Biochemist: A glutamate juts from a helix of our target, holo-[acyl-carrier-protein] synthase from Hyphomicrobiales, and several side chains of a 116-residue nanobody gather around it.

The target sequence is: MTVLGHGIDLVDVEEIAALLKLSDDFLNRCFSNAERERLLEIVANAERIAARFAVKEAVLKALGRGFGNGFSFQDVEVFNHQSGAPFVVLHGRVRELSDSLGVSNWLVSLSHDGGKAIASVIAT

The starting binder is: QLQLVESGGGLVQAGGSLRLSCTASGSLSNAGWFRQGPGKEREFVAYISRDGRYIYYADSVKGRFTISRDNAKNTLYLQMNSLKSEDTAVYYCAALPGEPGAEHVWGKGTRVTVSS

Predicted starting complex, target first:
């Protein structure tokens, strides 16, 4: 197993909570329809949303990029297996970049506590 | 007792530009610009987080307006380019803490009028 990239991101939950209070547009732009349906099903709070947002940022960091310039937050979908373990599904330009670098698997971990959300991802 | 004072409003022709400033009496939290046009409800324009990491725009202004901040001066800015008559409004600066129960703090507003 070869590590091709590693990304970590730390998100301040209160900054995300402030965005969520403005309108639904943040969710609509950064999370896919499938993600938003899941977030509604689990009655996700700002901490859980911030953690999933942190995963998206961490994936781009692992690829040496940032969002913008054709890289959309919706192109990194975050879901959970029945076990509760998180995983990602990549689309669009993010998927193309990941494939071009030879990434075949993404290891994802996330947590939230004390007003912070953190994500760590490893591309292999 | 945070106080917010907007400036830079005025009369401008369509297609023109204006830069709004908002000076805070102390440390400014997450912040944004809102506006209220004649006979309309106050609407969101732009948001910037405390450290500037997250920036978000209403669709009606995306690509034309730029929000920024200078935390050393406790100042928030809104650069408005390619102005349209629909942008005519009173523009308000706001502090937008995200903590539960925390209240928004509003400035008194600055008037922008865009003539055709």
């Amino acid at each position: 197993m070869t590590v091709l990239g590693h990304g970590i991101d730390l998100v301040d939950v209160e900054e995300i909570a402030a965005l969520l209070k403005l309108s639904d547009d943040f969710l609509n732009r950064c999370f896919s329809n499938a993600e938003r349906e899941r977030l509604l099903e689990i009655v996700a709070n700002a901490e859980r949303i911030a953690a999933r947002f942190a995963v998206k940022e961490a994936v781009l960091k692992a690829l040496g990029r940032g969002f913008g310039n054709g890289f959309s937050f919706q192109d990194v979908e975050v879901f959970n297996h029945q076990s509760g373990a998180p995983f990602v599904v990549l689309h669009g330009r993010v998927r193309e970049l990941s494939d071009s670098l030879g990434v075949s698997n993404w290891l994802v971990s996330l947590s939230h506590d004390g007003g912070k959300a953190i994500a760590s991802v490893i591309a292999t | 007792q945070l106080q917010l004072v907007e400036s830079g409003g005025g009369l401008v022709q369509a297609g023109g530009s204006l830069r709004l400033s908002c000076t805070a009496s102390g440390s400014l939290s997450n912040a944004g610009w809102f506006r209220q046009g004649p006979g309309k409800e106050r609407e969101f324009v732009a948001y910037i987080s405390r450290d500037g990491r997250y920036i978000y725009y209403a669709d009606s202004v995306k690509g034309r307006f730029t929000i920024s901040r200078d935390n050393a001066k406790n100042t928030l800015y809104l650069q408005m380019n390619s102005l349209k008559s629909e942008d005519t409004a009173v523009y308000y600066c706001a502090a937008l803490p995200g903590e539960p129960g925390a209240e928004h703090v509003w400035g008194k507003g600055t008037r922008v009028t865009v003539s055709s």

How should I read the comparisons?

Structural biologist: Every structure and binding outcome here is a prediction from a modelled interface, not a measurement. Each design is one edit to the template, meaning the best design so far. Numbering runs sequentially along each chain, not by an antibody scheme, and that target glutamate is E15.

Biochemist: The binder's S49 rests against E15. Does S49K affect binding?

Structural biologist: It seems to: predicted binding weakens, so the template stays. No reliable pose emerges. Lysine could complement the glutamate's charge, but it may be too long for the space.

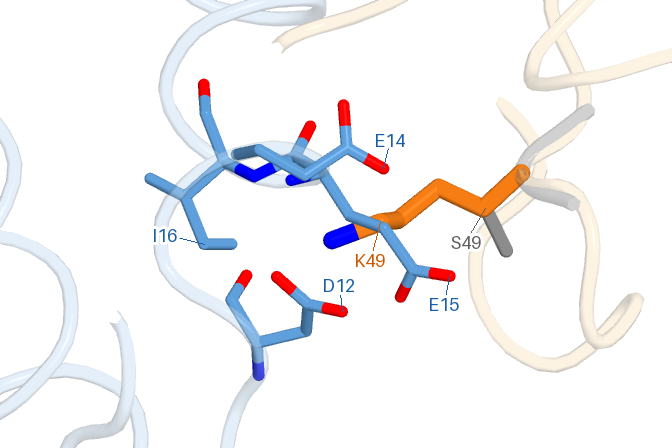
S49K laid onto the earlier pose, with the old side chain gray, the new one orange, and target D12, E14, E15 and I16 blue. Each close-up shows one of several predicted models, with close polar atoms joined by dashes; the description keeps to bonds found in a majority of the models.

Biochemist: The binder's Y54 lies against target V11, I16 and F53. Would Y54F raise or lower binding?

Structural biologist: Raise it, the prediction says, and this becomes the template. F54 keeps those contacts and adds target E15 and F26. The binder's R53 gains a salt bridge to target E57, while its D59 loses one to target R29. Dropping the hydroxyl probably suits this largely nonpolar patch.

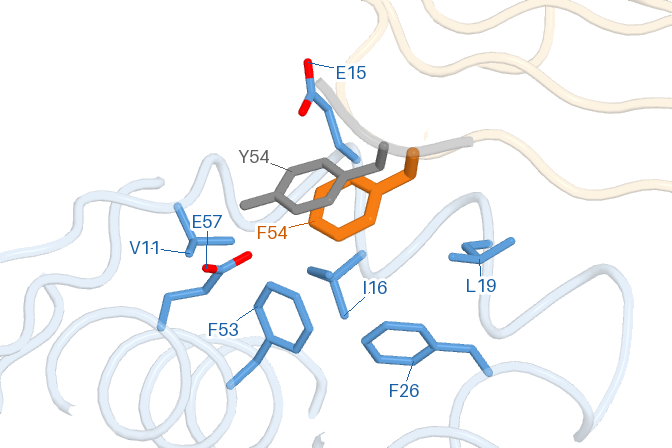
Y54F among target V11, E15, I16, L19, F26, F53 and E57.

Biochemist: The binder's E99 sits near the like charge of target E14. Is the E99Y version a better binder?

Structural biologist: No, they are predicted to be on par, so E99 stays. Y99 leans on E14, and binder R50 forms a salt bridge with target E15, but neither brings a net benefit.

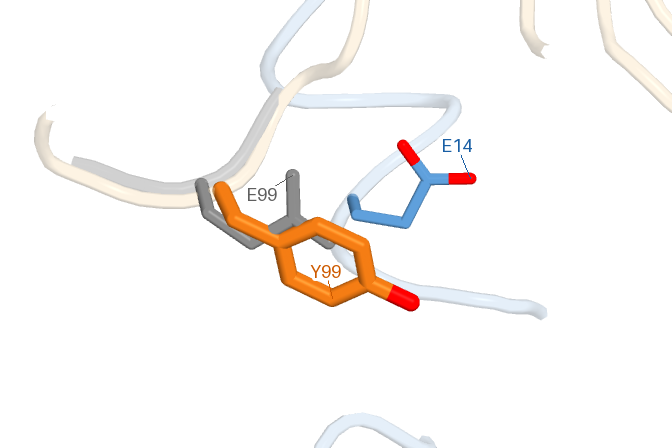
E99Y beside target E14.

Biochemist: The binder's D51 makes a backbone hydrogen bond to target E15, with their negative charges close together. Tell me whether D51S matters.

Structural biologist: It appears to: modelled binding improves, and the template now carries Y54F and D51S. S51 keeps the backbone bond, and its side chain and that of binder S49 now hydrogen-bond to E15. Trading repulsion for a small donor likely explains the gain.

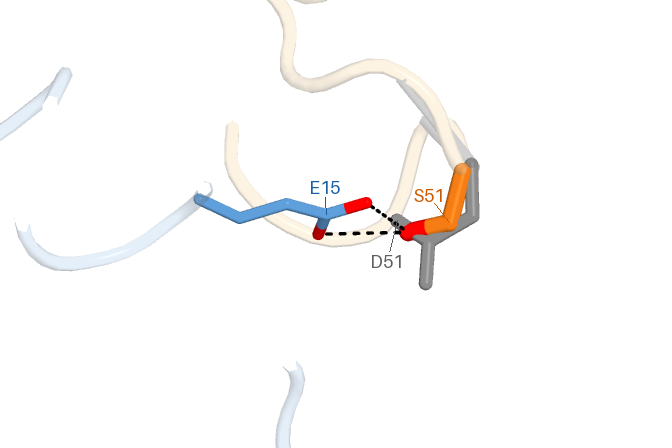
D51S beside target E15.

Biochemist: The binder's G98 hydrogen-bonds through its backbone to target E14. Which way would G98D move binding?

Structural biologist: Down, by a large predicted margin. The binder finds no dependable placement. An added side chain may crowd this close approach, and an acid could also repel E14.

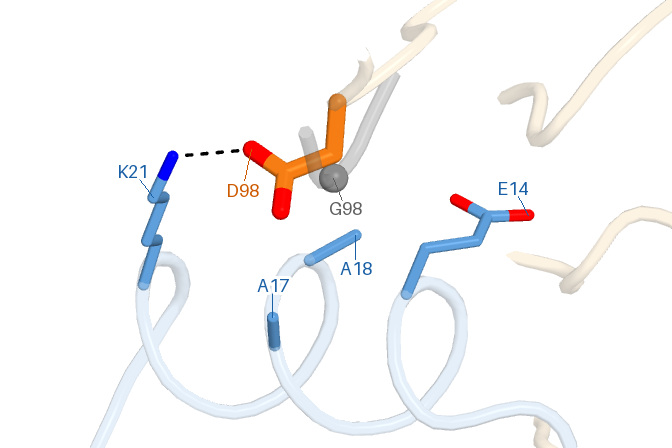
G98D with target E14, A17, A18 and K21.

Biochemist: In the template, F54 touches target V11, E15, I16, L19, F26 and F53. Does the reversal, F54Y, make a better binder?

Structural biologist: No, a poorer one is predicted, so F54 stays. Tyrosine retains only E15, I16 and F53. Phenylalanine is thus favored with either aspartate or serine at binder position 51, plausibly because burying a hydroxyl here is costly.

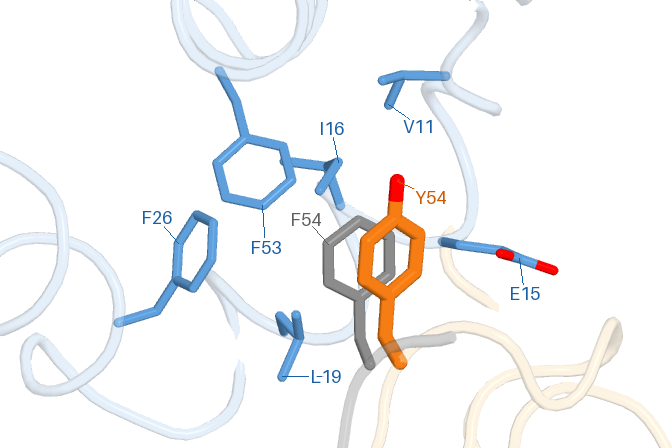
F54Y among target V11, E15, I16, L19, F26 and F53.

Biochemist: The binder's R53 forms salt bridges with target D9 and E57 and hydrogen-bonds to the backbone of target L10. Does R53H affect binding?

Structural biologist: It seems to: computed binding weakens. H53 loses those partners and only grazes target E15. Histidine is shorter and mostly uncharged, so it probably lacks both the reach and the charge for these acids.

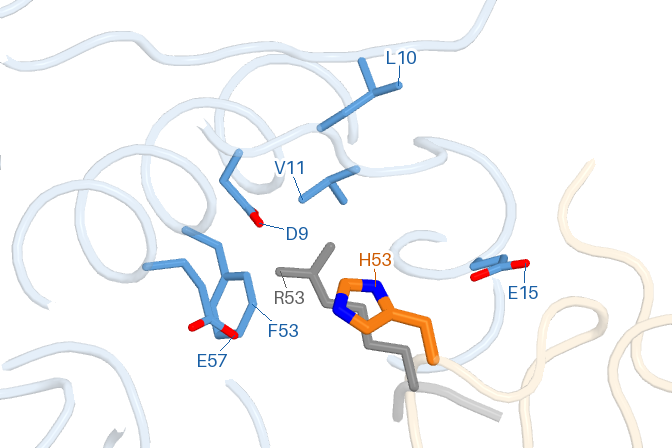
R53H with target D9, L10, V11, E15, F53 and E57.

Biochemist: The binder's Y47 hydrogen-bonds to the backbone of target E15 and covers A18, L19 and L22 on that helix. Would Y47R raise or lower binding?

Structural biologist: It is expected to lower it sharply. No convincing pose results, but a flexible, charged side chain is presumably a poor substitute for a ring on this nonpolar helix face.

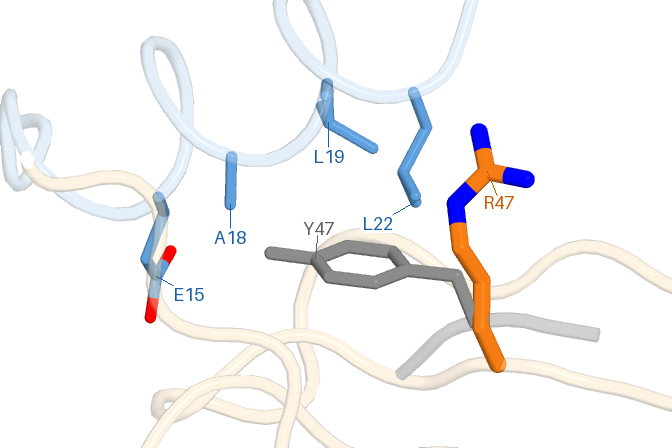
Y47R with target E15, A18, L19 and L22.

Biochemist: The binder's N30 hydrogen-bonds to target E14 and nestles against target E15 and A18. Is N30R better than the template?

Structural biologist: No, it is predicted to be far poorer. There is no trustworthy pose to inspect. Arginine may simply be too big, despite the acids nearby.

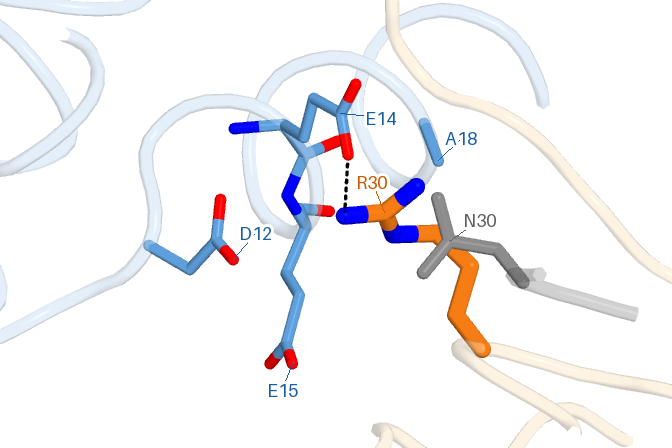
N30R with target D12, E14, E15 and A18.

Biochemist: Does N30V, replacing that same hydrogen-bonding amide with a small nonpolar group, affect binding?

Structural biologist: Yes, predicted binding weakens greatly. The pose shifts, leaving V30 against target A18 and L22. Binder Y47 switches its hydrogen bond from the backbone of target E15 to that of F26, and binder F34 replaces F44 against target L22. The asparagine's bond to E14 may help hold the binder in register.

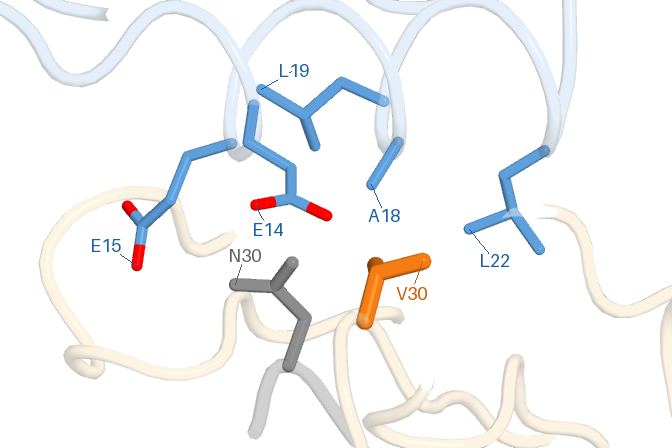
N30V with target E14, E15, A18, L19 and L22.

Biochemist: Back at binder G98, whose backbone bonds to target E14, would G98K raise or lower binding?

Structural biologist: Lower it steeply, by the prediction. K98 touches E14, but the backbone bond is gone, and binder N30 loses contact with target E15. A new hydrogen bond from binder Y56 to target S23 doesn't compensate. Close backbone approach seems to matter more than complementary charge.

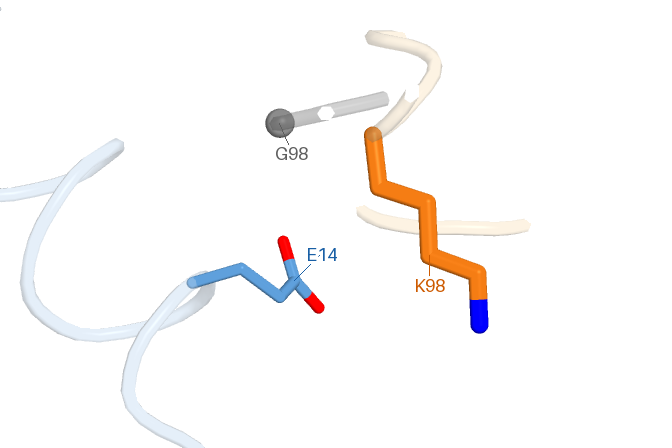
G98K beside target E14, with the old binder laid onto the new pose.

Biochemist: The binder's G101 has no consistent contact with the target. Is the G101D version better?

Structural biologist: No, computed binding is about level, and the template keeps glycine. D101 has no steady partner either, which probably explains the tolerance. Binder P97 and E99 gain backbone hydrogen bonds to target K21 without improving the outcome.

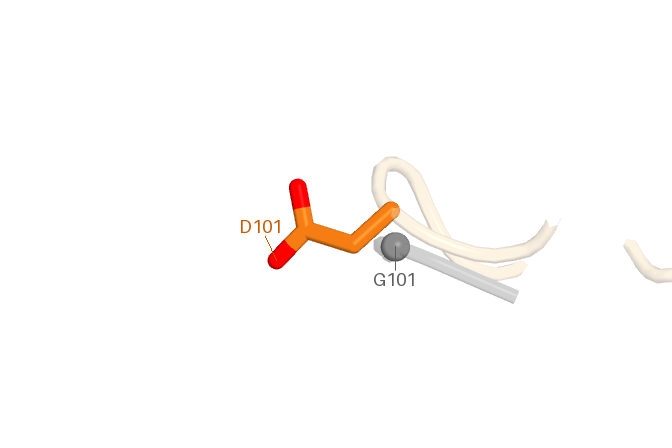
G101D, with no target residue close enough to be drawn.

Biochemist: Tell me whether N30H affects binding, given the asparagine's contacts with target E14, E15 and A18.

Structural biologist: It seems to: modelled binding is much weaker. H30 still touches those residues and even hydrogen-bonds to E14. However, binder Y47 loses its hold on target E15 and A18, and binder F54 loses target V11. The bulkier ring may unsettle the surrounding interface.

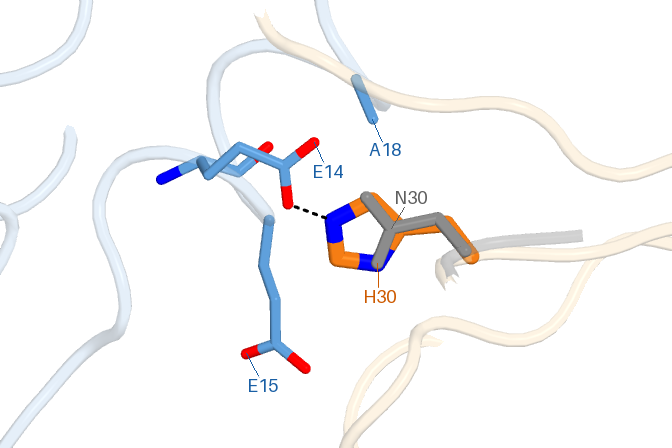
N30H with target E14, E15 and A18.

Biochemist: G98R puts arginine where the binder's backbone meets target E14. Should binding rise or fall?

Structural biologist: It is predicted to fall a long way, and no clear pose emerges. As with lysine, positive charge apparently cannot make up for losing glycine's compactness or backbone freedom.

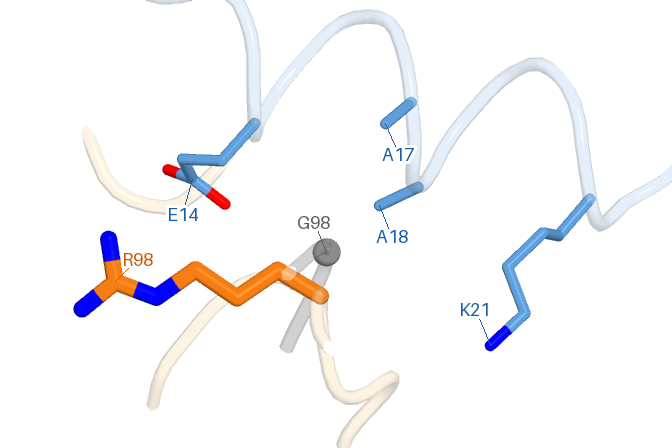
G98R with target E14, A17, A18 and K21.

Biochemist: Does G98L, with an uncharged side chain at that same E14 contact, give a better binder?

Structural biologist: No, a far poorer one is predicted, again without a settled pose. Acidic, basic and nonpolar replacements all do badly, suggesting a constraint of space or backbone shape.

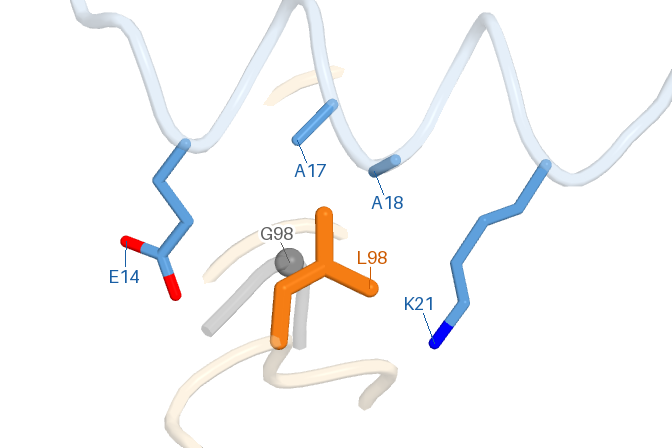
G98L with target E14, A17, A18 and K21.

Biochemist: The template's S49 both touches and hydrogen-bonds to target E15. Does S49N change binding?

Structural biologist: It appears to: computed binding drops heavily. The binder cannot be placed with confidence. Asparagine can donate hydrogen bonds too, so its extra size is the likelier problem.

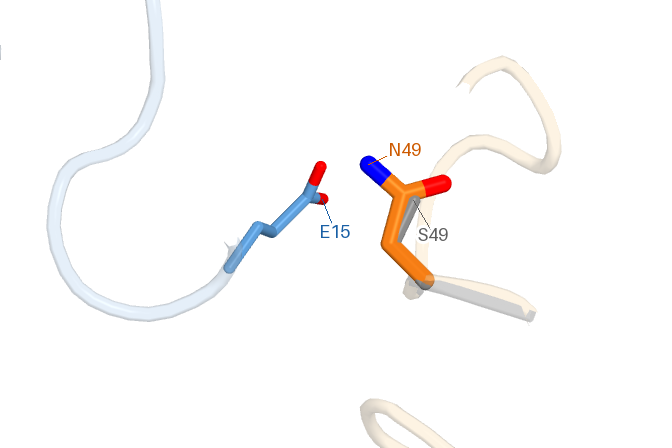
S49N laid onto the earlier pose, beside target E15.

Biochemist: The binder's S51 bonds to target E15 through both backbone and side chain. Would S51E raise or lower binding?

Structural biologist: Lower it, according to the prediction. E51 keeps only the backbone bond, although binder R50 adds its own to E15. Like the original aspartate, glutamate probably suffers from offering an acid where a donor fits better.

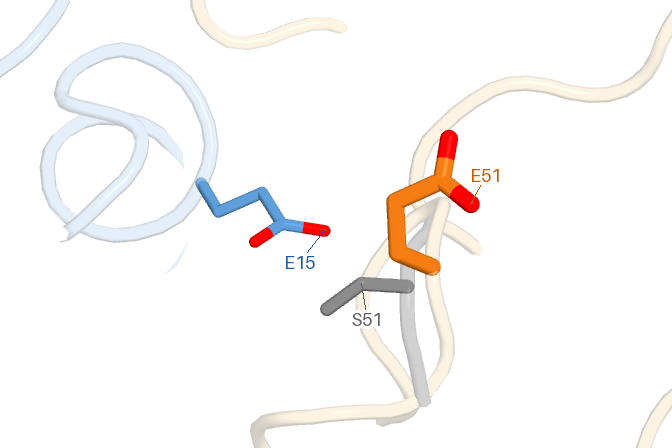
S51E beside target E15.

Biochemist: The binder's Y47 spans target A18, L19 and L22 and bonds to the E15 backbone. Is Y47H an improvement?

Structural biologist: No, predicted binding is comparable, so tyrosine stays. H47 keeps L19 and L22 but loses A18 and the hydrogen bond. Elsewhere, binder E99 gains contacts with target E14 and K21, while binder N30 loses target E15 and binder F54 loses target V11. A ring against the leucines may be the main requirement.

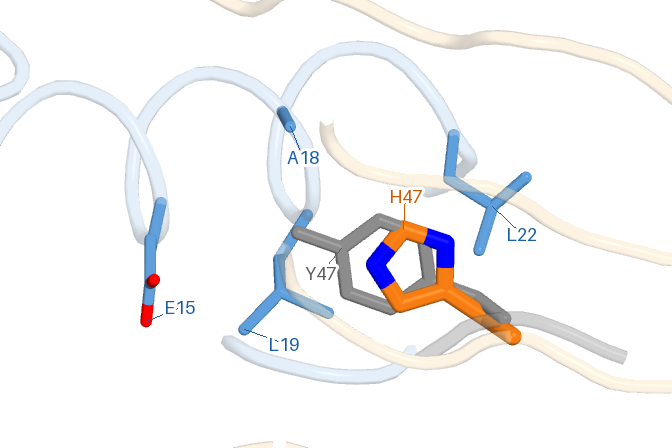
Y47H with target E15, A18, L19 and L22.

Biochemist: Does S49D affect binding, replacing the binder hydroxyl that bonds to target E15?

Structural biologist: It seems to: predicted binding is far weaker, with no credible pose. Aspartate is larger than serine, like the other replacements here, and likely adds repulsion from E15.

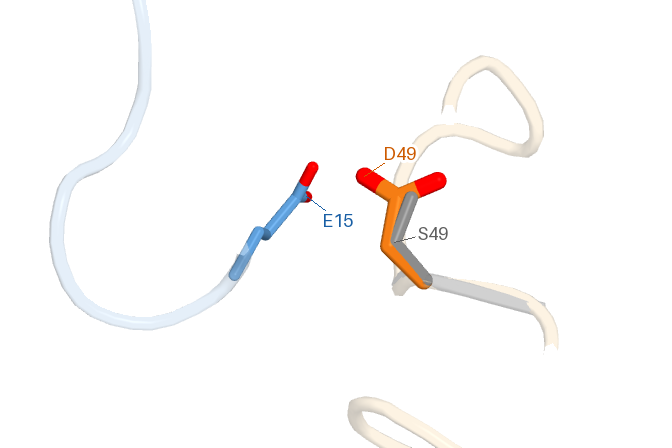
S49D laid onto the earlier pose, beside target E15.

Biochemist: Which design ranks highest overall?

Structural biologist: The one carrying Y54F and D51S. It is predicted to bind far better than the start, with moderate confidence in the modelled interface.

Its sequence is: QLQLVESGGGLVQAGGSLRLSCTASGSLSNAGWFRQGPGKEREFVAYISRSGRFIYYADSVKGRFTISRDNAKNTLYLQMNSLKSEDTAVYYCAALPGEPGAEHVWGKGTRVTVSS

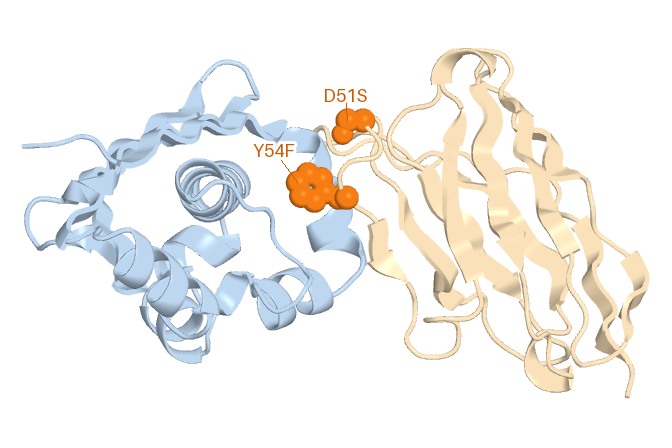
The whole final complex, with the target pale blue, the binder pale orange, and the side chains from Y54F and D51S as orange spheres.

Biochemist: So what does this target want from a binder?

Structural biologist: The predictions favor compact hydrogen-bonding partners around target E14 and E15: asparagine at binder position 30, serines at 49 and 51, and glycine at 98, whose backbone makes the contact.

On the nonpolar surface they favor rings. Phenylalanine at binder position 54 suits target V11, I16, L19, F26 and F53, while tyrosine or histidine at 47 covers target L19 and L22. At binder position 53 they favor arginine, which reaches target D9 and E57. The binder's F44 and Y56 add packing, and its R50 forms salt bridges with target D12 and E14, though no edit tests them. Positions 99 and 101 tolerate the edits tried, without gain.

The predictions argue against larger residues at binder positions 30, 49 and 98, valine at 30, acids at 51, a hydroxyl on the ring at 54, arginine at 47 and histidine at 53. Although the site is acidic, they favor positive charge only where it appears to have room to reach its partners.